# Minibinder mutations against a bacterial PIN domain

The target is a bacterial PIN domain-containing protein. Its binding site combines helices and loops, with hydrophobic side chains set among lysines and arginines.

Target sequence: MGFVVVYDANVLYGNTLRDLLIRMAMTGRLQAKWTNRILDEMQRNLAANRPDIPEEKLGKLRILMNSAVRDCLVEGYEPLVEGLKLPDADDRHVLAAAIKARAQIIVTSNLRDFPPEHLASWDIEARSPDDFVLDQIDLDGRVVWACVQQIADSRISPPEIVDDVLDALEKVGLVESVAALRAG

Starting binder, 68 residues: MTKEEIKEEIKKINEEIEDVLLSLTVFLFNIPLSELSEEEKEENDKEFDFYLEKFVKLRKIYWKLLDE

Backbone model:
Amino acid sequence: MGFVVVYDANVLYGNTLRDLLIRMAMTGRLQAKWTNRILDEMQRNLAANRPDIPEEKLGKLRILMNSAVRDCLVEGYEPLVEGLKLPDADDRHVLAAAIKARAQIIVTSNLRDFPPEHLASWDIEARSPDDFVLDQIDLDGRVVWACVQQIADSRISPPEIVDDVLDALEKVGLVESVAALRAG
Amino acid sequence: MTKEEIKEEIKKINEEIEDVLLSLTVFLFNIPLSELSEEEKEENDKEFDFYLEKFVKLRKIYWKLLDE
Repeated sequence: MGFVVVYDANVLYGNTLRDLLIRMAMTGRLQAKWTNRILDEMQRNLAANRPDIPEEKLGKLRILMNSAVRDCLVEGYEPLVEGLKLPDADDRHVLAAAIKARAQIIVTSNLRDFPPEHLASWDIEARSPDDFVLDQIDLDGRVVWACVQQIADSRISPPEIVDDVLDALEKVGLVESVAALRAG
Repeated sequence: MTKEEIKEEIKKINEEIEDVLLSLTVFLFNIPLSELSEEEKEENDKEFDFYLEKFVKLRKIYWKLLDE
């Protein structure tokens, strides 16, 4: 399974979507990649939106993610950044990481920041989290369903069922994926 | 180890990993930290650290088994 994907920081901001994407990577059916800079952006977002979480615990979340996914950290991409062209220069590090990792897909909520004309020469596509998860459901919906069940099982204060997890995913934009999971 | 024994160990390790992940998510996100005493926050941190260390070790064992 040589399928390599880079997760942009914005798909890692929300607790439920992050949990799904990490569990999907843990199955070994894809090779998820990120960078310390992507994790820095994730951590800054969480610190701003969840000031009740101590910075120490946010650091432990990074350790958890880096331990969950084998070979996830991309390094040495920085020299590529200045030669890349994107609408927002601050997104170039994500594309550089994808090139360095030989990734096929960047999973991002901000597709407009990764126009196809800037990615096509690298054979890289940007995909929304909904499109990406839907593709994985089409390949093997039972694997994705098991990930959703694991998330539900982990929620005990308060307890949640699968439908609660699906509602949370739909709220953050996984509309087609949730519809597909509910139909199966 | 035989291939059958390796497959059984992978299954056992995966089950233990799932149990540890359950505990980690409880200690990280399911407890309303603002409602805890200082002592309860310290105990929460110690429990999280314990399960995180266990998780890291289990993942390394899992990957080693997959390579066999």

All structures and binding outcomes here come from computation, and none is measured.

The binder contacts the site mainly through two helices. The first reaches target Met26, Leu61, Leu64 and the loop around Ile156, while the second runs from target Lys57 to Arg70. Each trial mutates the running best, initially the starting binder.

## L22N

L22N is predicted to strengthen binding. On the first helix, binder Leu22 packs against target Ser154. Asparagine keeps that contact and adds a hydrogen bond to target Arg23, suggesting that a small polar residue suits these polar neighbours. The mutation is carried forward.

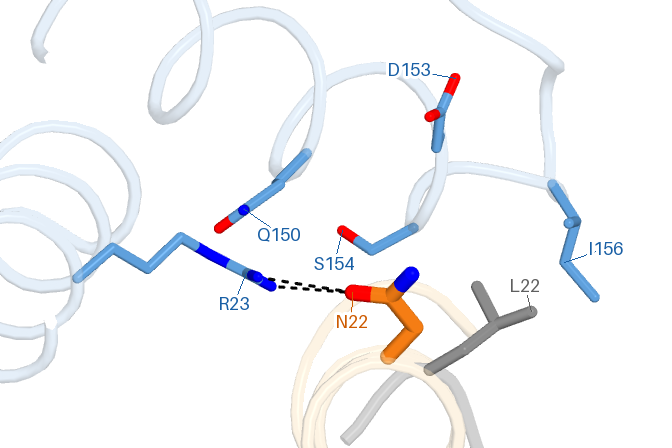
L22N near target Arg23 and Ser154, with the old side chain gray, the new one orange and target residues blue. Dashes in these pictures mark polar contacts in a single prediction; the description keeps to bonds found in a majority of the models.

## N30Q

The model suggests that N30Q leaves affinity much higher than before. Binder Asn30, ending the first helix, hydrogen-bonds to the backbone of target Ile156 and Ser157. Glutamine also bonds to the Ser154 backbone, probably through its longer reach. Binder Asn22 loses its bond to target Arg23, but this variant becomes the running best.

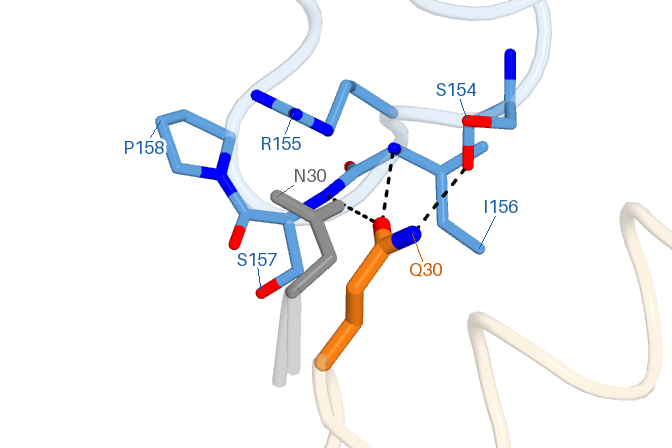
N30Q beside the target segment from Ser154 to Pro158.

## L21W

Variant L21W shows essentially no change in predicted affinity. Binder Leu21, on the first helix, lies against target Arg23, Met26 and Leu64. Tryptophan adds target Ile22, Ala68 and a hydrogen bond to target Asp19. The ring fits without evident benefit, and leucine stays.

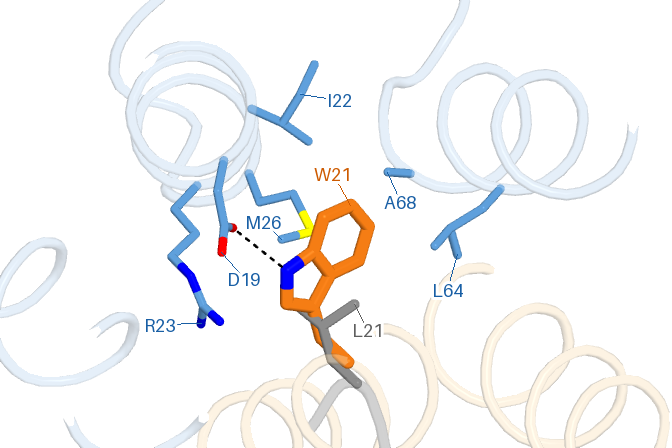
L21W among target Asp19, Ile22, Arg23, Met26, Leu64 and Ala68.

## S34D

S34D leaves predicted binding about the same. Neither serine nor aspartate at this binder loop position makes lasting contact with the target, so the added charge has no obvious partner. Serine is retained.

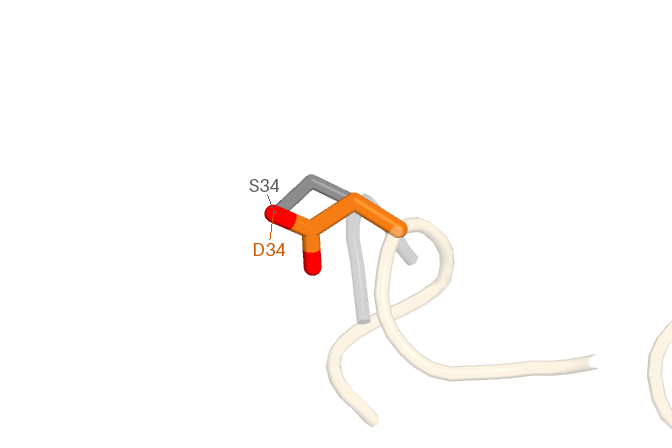
S34D, with no target residue near enough to draw.

## V26Y

The model suggests that V26Y leaves affinity roughly where it was. Binder Val26, on the first helix, rests against target Ile156, and the larger tyrosine finds only the same partner. The running best is unchanged.

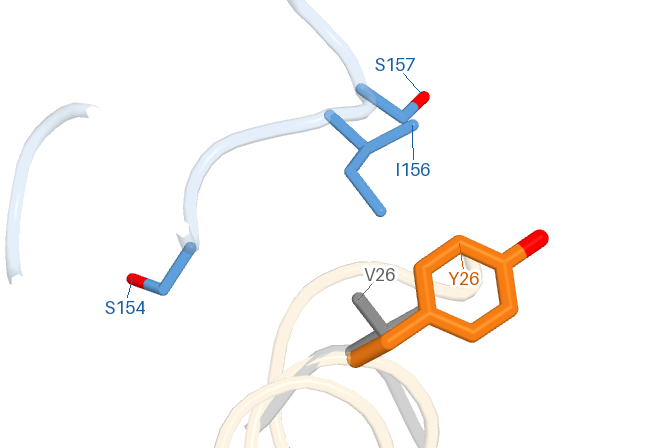
V26Y near target Ser154, Ile156 and Ser157.

## E18Q + L21I + N22S

Variant E18Q + L21I + N22S shows a large predicted loss in affinity. On the first helix, Gln18 removes a negative charge near target Asp153 and hydrogen-bonds to target Arg23, while binder Ser22 still touches target Ser154. Binder Ile21 keeps target Met26 but loses Arg23 and Leu64. Poorer packing may contribute, although no mutation is isolated. All are discarded.

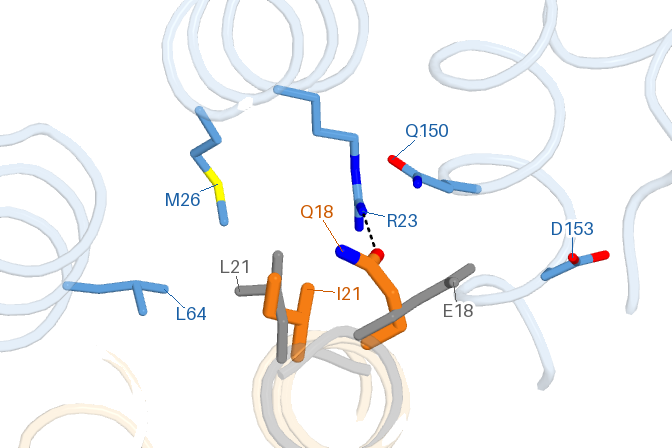
L21I and E18Q with target Arg23, Met26, Leu64, Gln150 and Asp153.

## F55I

F55I is predicted to weaken binding sharply. On the second helix, binder Phe55 spans target Met26, Leu64, Ser67 and Ala68, whereas isoleucine reaches only Leu64. The broad ring appears necessary to cover this largely hydrophobic patch, and it stays.

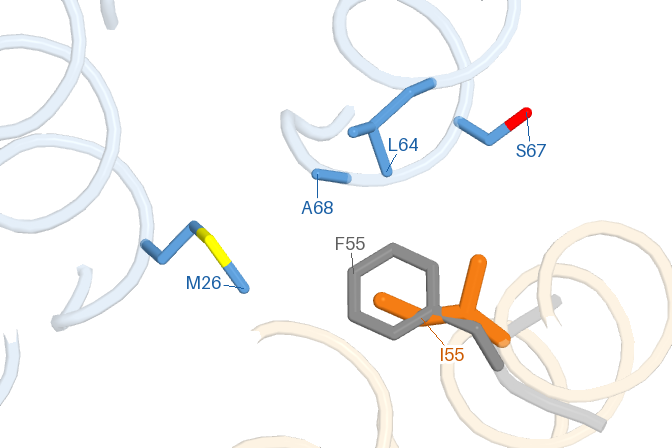
F55I against target Met26, Leu64, Ser67 and Ala68.

## L28F + Q30N + F55Q

The model suggests that L28F + Q30N + F55Q leaves affinity far lower. Binder Phe28 adds target Ile53, but binder Asn30 loses the backbone bonds to target Ile156 and Ser157. Polar Gln55 only grazes the patch that phenylalanine covered. Both losses are plausible causes, and the set is dropped.

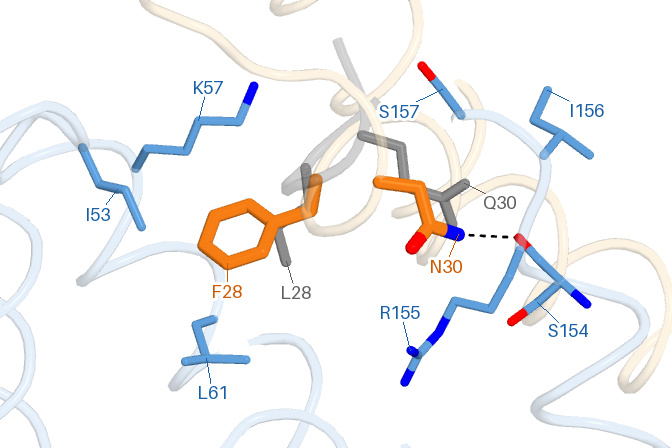
Q30N and L28F with target Ile53, Lys57, Leu61 and Ser154 through Ser157.

## I17A + V56G + D67L

Variant I17A + V56G + D67L shows a predicted loss in affinity. Binder Ile17 and Val56 have only marginal target contacts, while Leu67 gives up the salt bridge from binder Asp67 to target Arg70. The missing charge pair could matter, as could glycine destabilizing the second helix. None is kept.

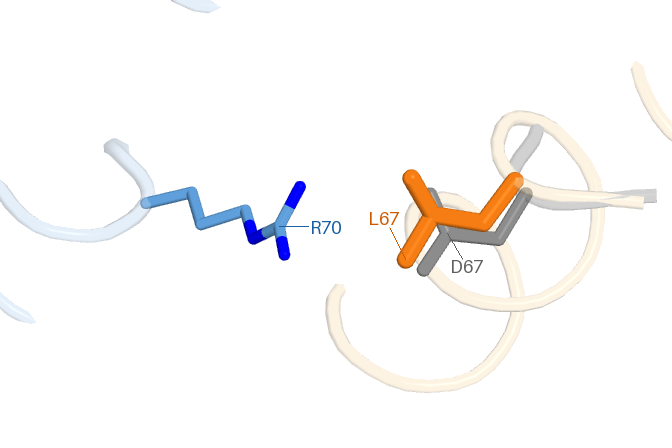
D67L beside target Arg70.

## L28F

L28F alone weakens predicted binding. Late in the first helix, binder Leu28 packs against target Lys57 and Leu61, and phenylalanine adds Ile53. However, binder Leu24, Phe29 and Leu33 lose target Leu64, Leu61 and Pro54, respectively. The ring may displace its neighbours, and leucine is retained.

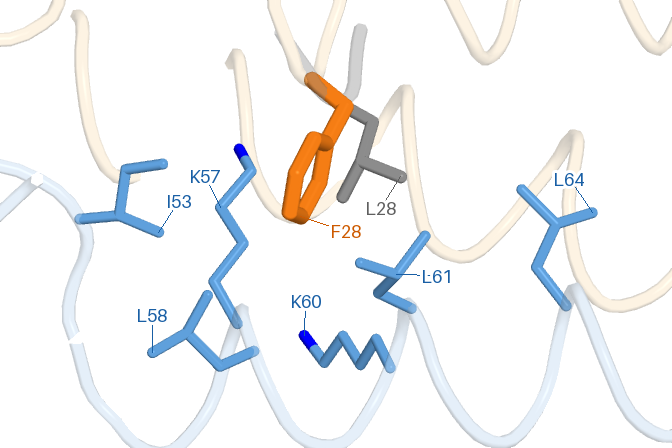
L28F near target Ile53, Lys57, Leu58, Lys60, Leu61 and Leu64.

## Q30M

The model suggests that Q30M lowers affinity. Methionine lies against target Arg155 and Ser157 but lacks the amide with which binder Gln30 bonds to the target backbone. Given the asparagine result, both reach and hydrogen bonding seem to matter here. Glutamine stays.

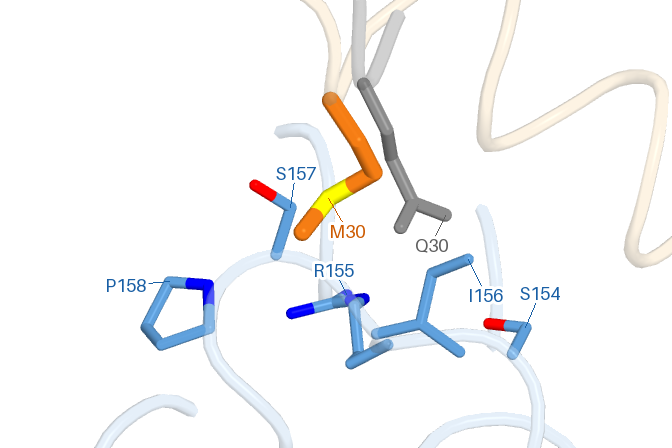
Q30M alongside target Ser154 through Pro158.

## L21I + L28I + D45L

Variant L21I + L28I + D45L shows a steep drop in predicted affinity. Binder Ile21 again keeps only target Met26, and binder Ile28 loses target Lys57. On the second helix, Leu45 forfeits the aspartate's salt bridges to target Lys57 and Lys60. These effects cannot be separated, and the variant is discarded.

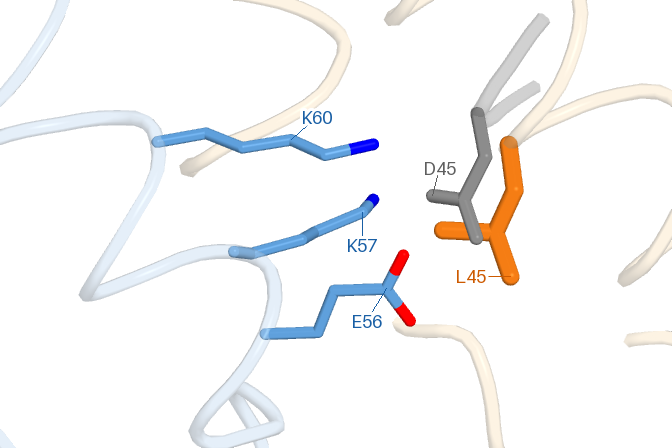
D45L with target Glu56, Lys57 and Lys60.

## E18I + V26Y + L66E

E18I + V26Y + L66E is predicted to strengthen binding, and the binder shifts on the target. Binder Ile18 leaves target Gln150 and Asp153 for hydrophobic Met26 and Leu64. Binder Tyr26 packs against target Arg155 and hydrogen-bonds to Glu160. Near the binder's C terminus, Glu66 forms a salt bridge with target Arg70, where leucine had no stable contact.

In this pose, binder Asp19 pairs with target Arg23, and binder Leu21 retains only target Leu64. Since V26Y alone was neutral, the gain seems to need at least one other mutation. All three are carried forward.

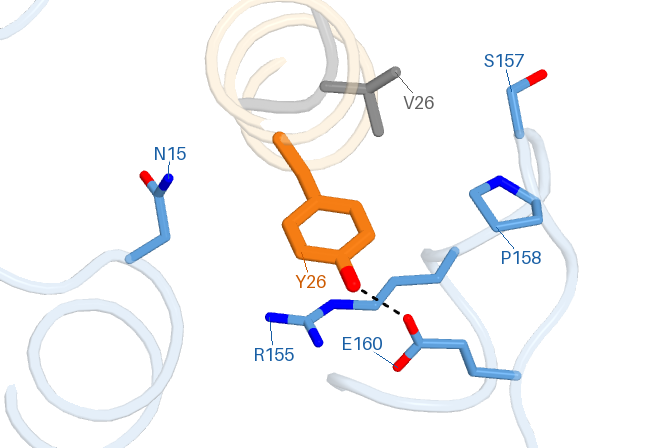
V26Y near target Asn15, Arg155 and Glu160, with the old binder superimposed on the new pose.

## V56I

The model suggests that V56I leaves affinity about where it was. On the second helix, binder Val56 brushes target Ile63 and Ser67. Isoleucine packs more fully against Ile63 with no apparent benefit, so valine remains.

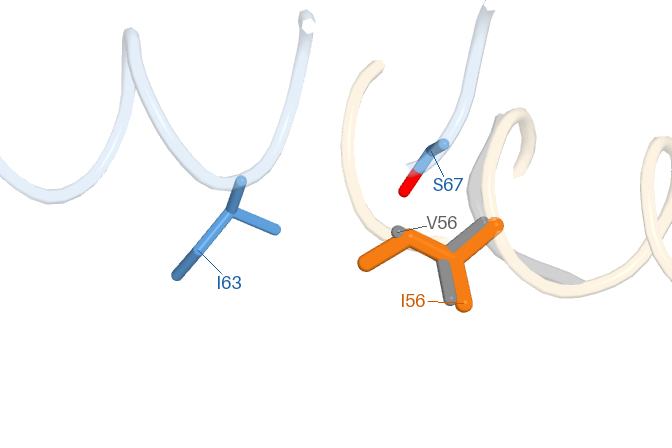
V56I next to target Ile63 and Ser67.

## F48L

Variant F48L shows a large loss in predicted affinity. Both residues at this second-helix position pack against target Lys60, so the contacts do not explain the result. The flat ring may cover the lysine's hydrocarbon chain better. Phenylalanine is kept.

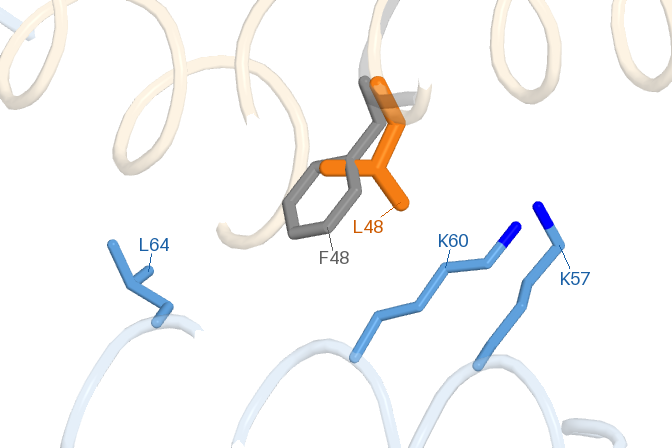
F48L with target Lys57, Lys60 and Leu64.

## N22T

N22T leaves predicted binding essentially unchanged. Binder Asn22 now hydrogen-bonds to target Asp19, whereas threonine bonds to target Arg23 and Ser154. These small polar residues appear to offer comparable interactions, and asparagine stays.

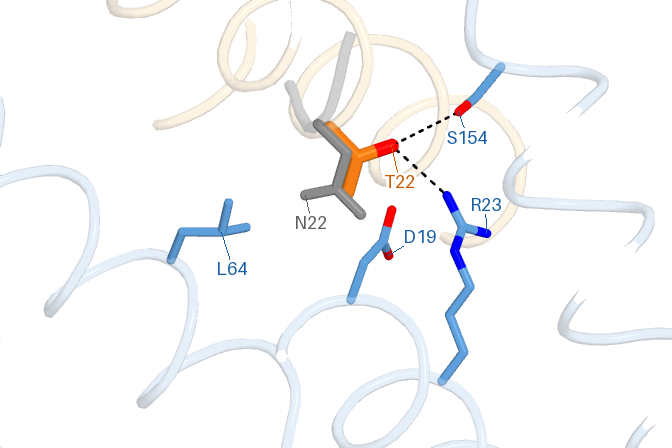
N22T among target Asp19, Arg23, Leu64 and Ser154.

## L21I

The model suggests that L21I alone leaves affinity much lower. Both side chains touch target Leu64, so contacts offer little explanation. Because tryptophan was tolerated in the earlier pose, the problem may be isoleucine's branching close to the helix backbone. Leucine is retained.

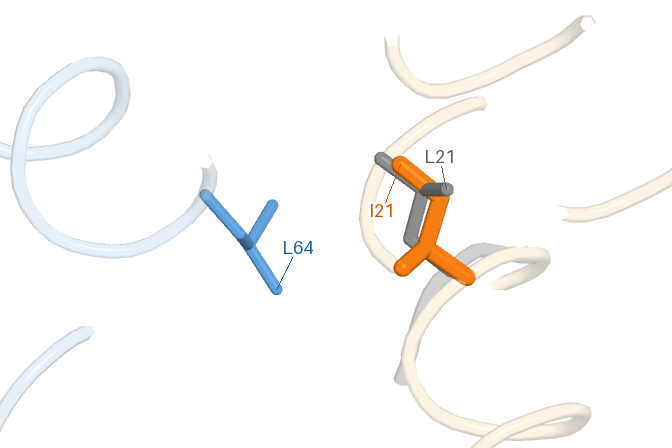
L21I beside target Leu64.

## Y26E

Variant Y26E shows a large predicted loss in affinity. Binder Glu26 loses the tyrosine's contacts with target Arg155 and Glu160 and settles against Ile156. The pose shifts, separating binder Ile18 from target Met26 and binder Asp19 from target Arg23. Losing the ring, or repulsion from Glu160, may undermine the previous arrangement. Tyrosine stays.

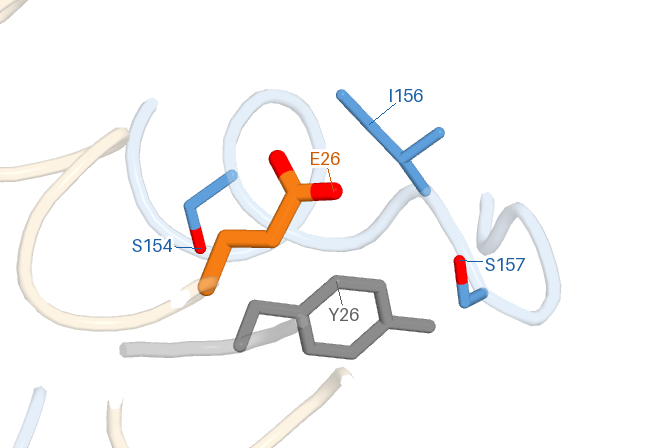
Y26E near target Ser154, Ile156 and Ser157, with the old binder superimposed on the new pose.

## Final design and target preferences

The best design carries E18I + L22N + V26Y + N30Q + L66E. Its interface is modelled with confidence, and its predicted binding is far stronger than the starting binder's.

Final sequence: MTKEEIKEEIKKINEEIIDVLNSLTYFLFQIPLSELSEEEKEENDKEFDFYLEKFVKLRKIYWKLEDE

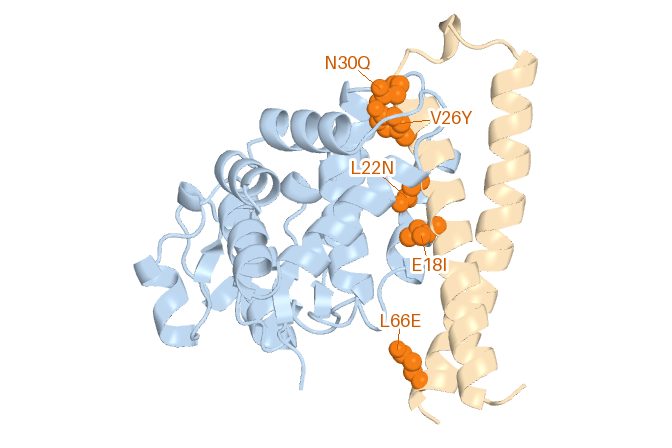
The final complex, with the target pale blue, the binder pale orange and mutated side chains as orange spheres.

The predictions favor hydrophobic coverage around target Leu64, supplied by binder Ile18, Leu21 and Phe55, together with binder Phe48 against target Lys60 and binder Leu28 against target Lys57. They also favor a small polar residue at binder position 22 and, in the final pose, tyrosine at 26 facing target Arg155 and Glu160. Glutamine is preferred at binder position 30, although its backbone bonds belong to the earlier pose.

Acidic residues complement the target's positive charges: binder Asp19 meets Arg23, Asp45 meets Lys57, Asp49 meets Lys60, and Glu66 and Asp67 meet Arg70. No trial isolates their individual contributions.

In the binder, the predictions argue against smaller aliphatic replacements for Phe48 or Phe55, isoleucine at 21, glutamate at 26, phenylalanine at 28 and methionine at 30. Extra contacts alone do not ensure better predicted binding.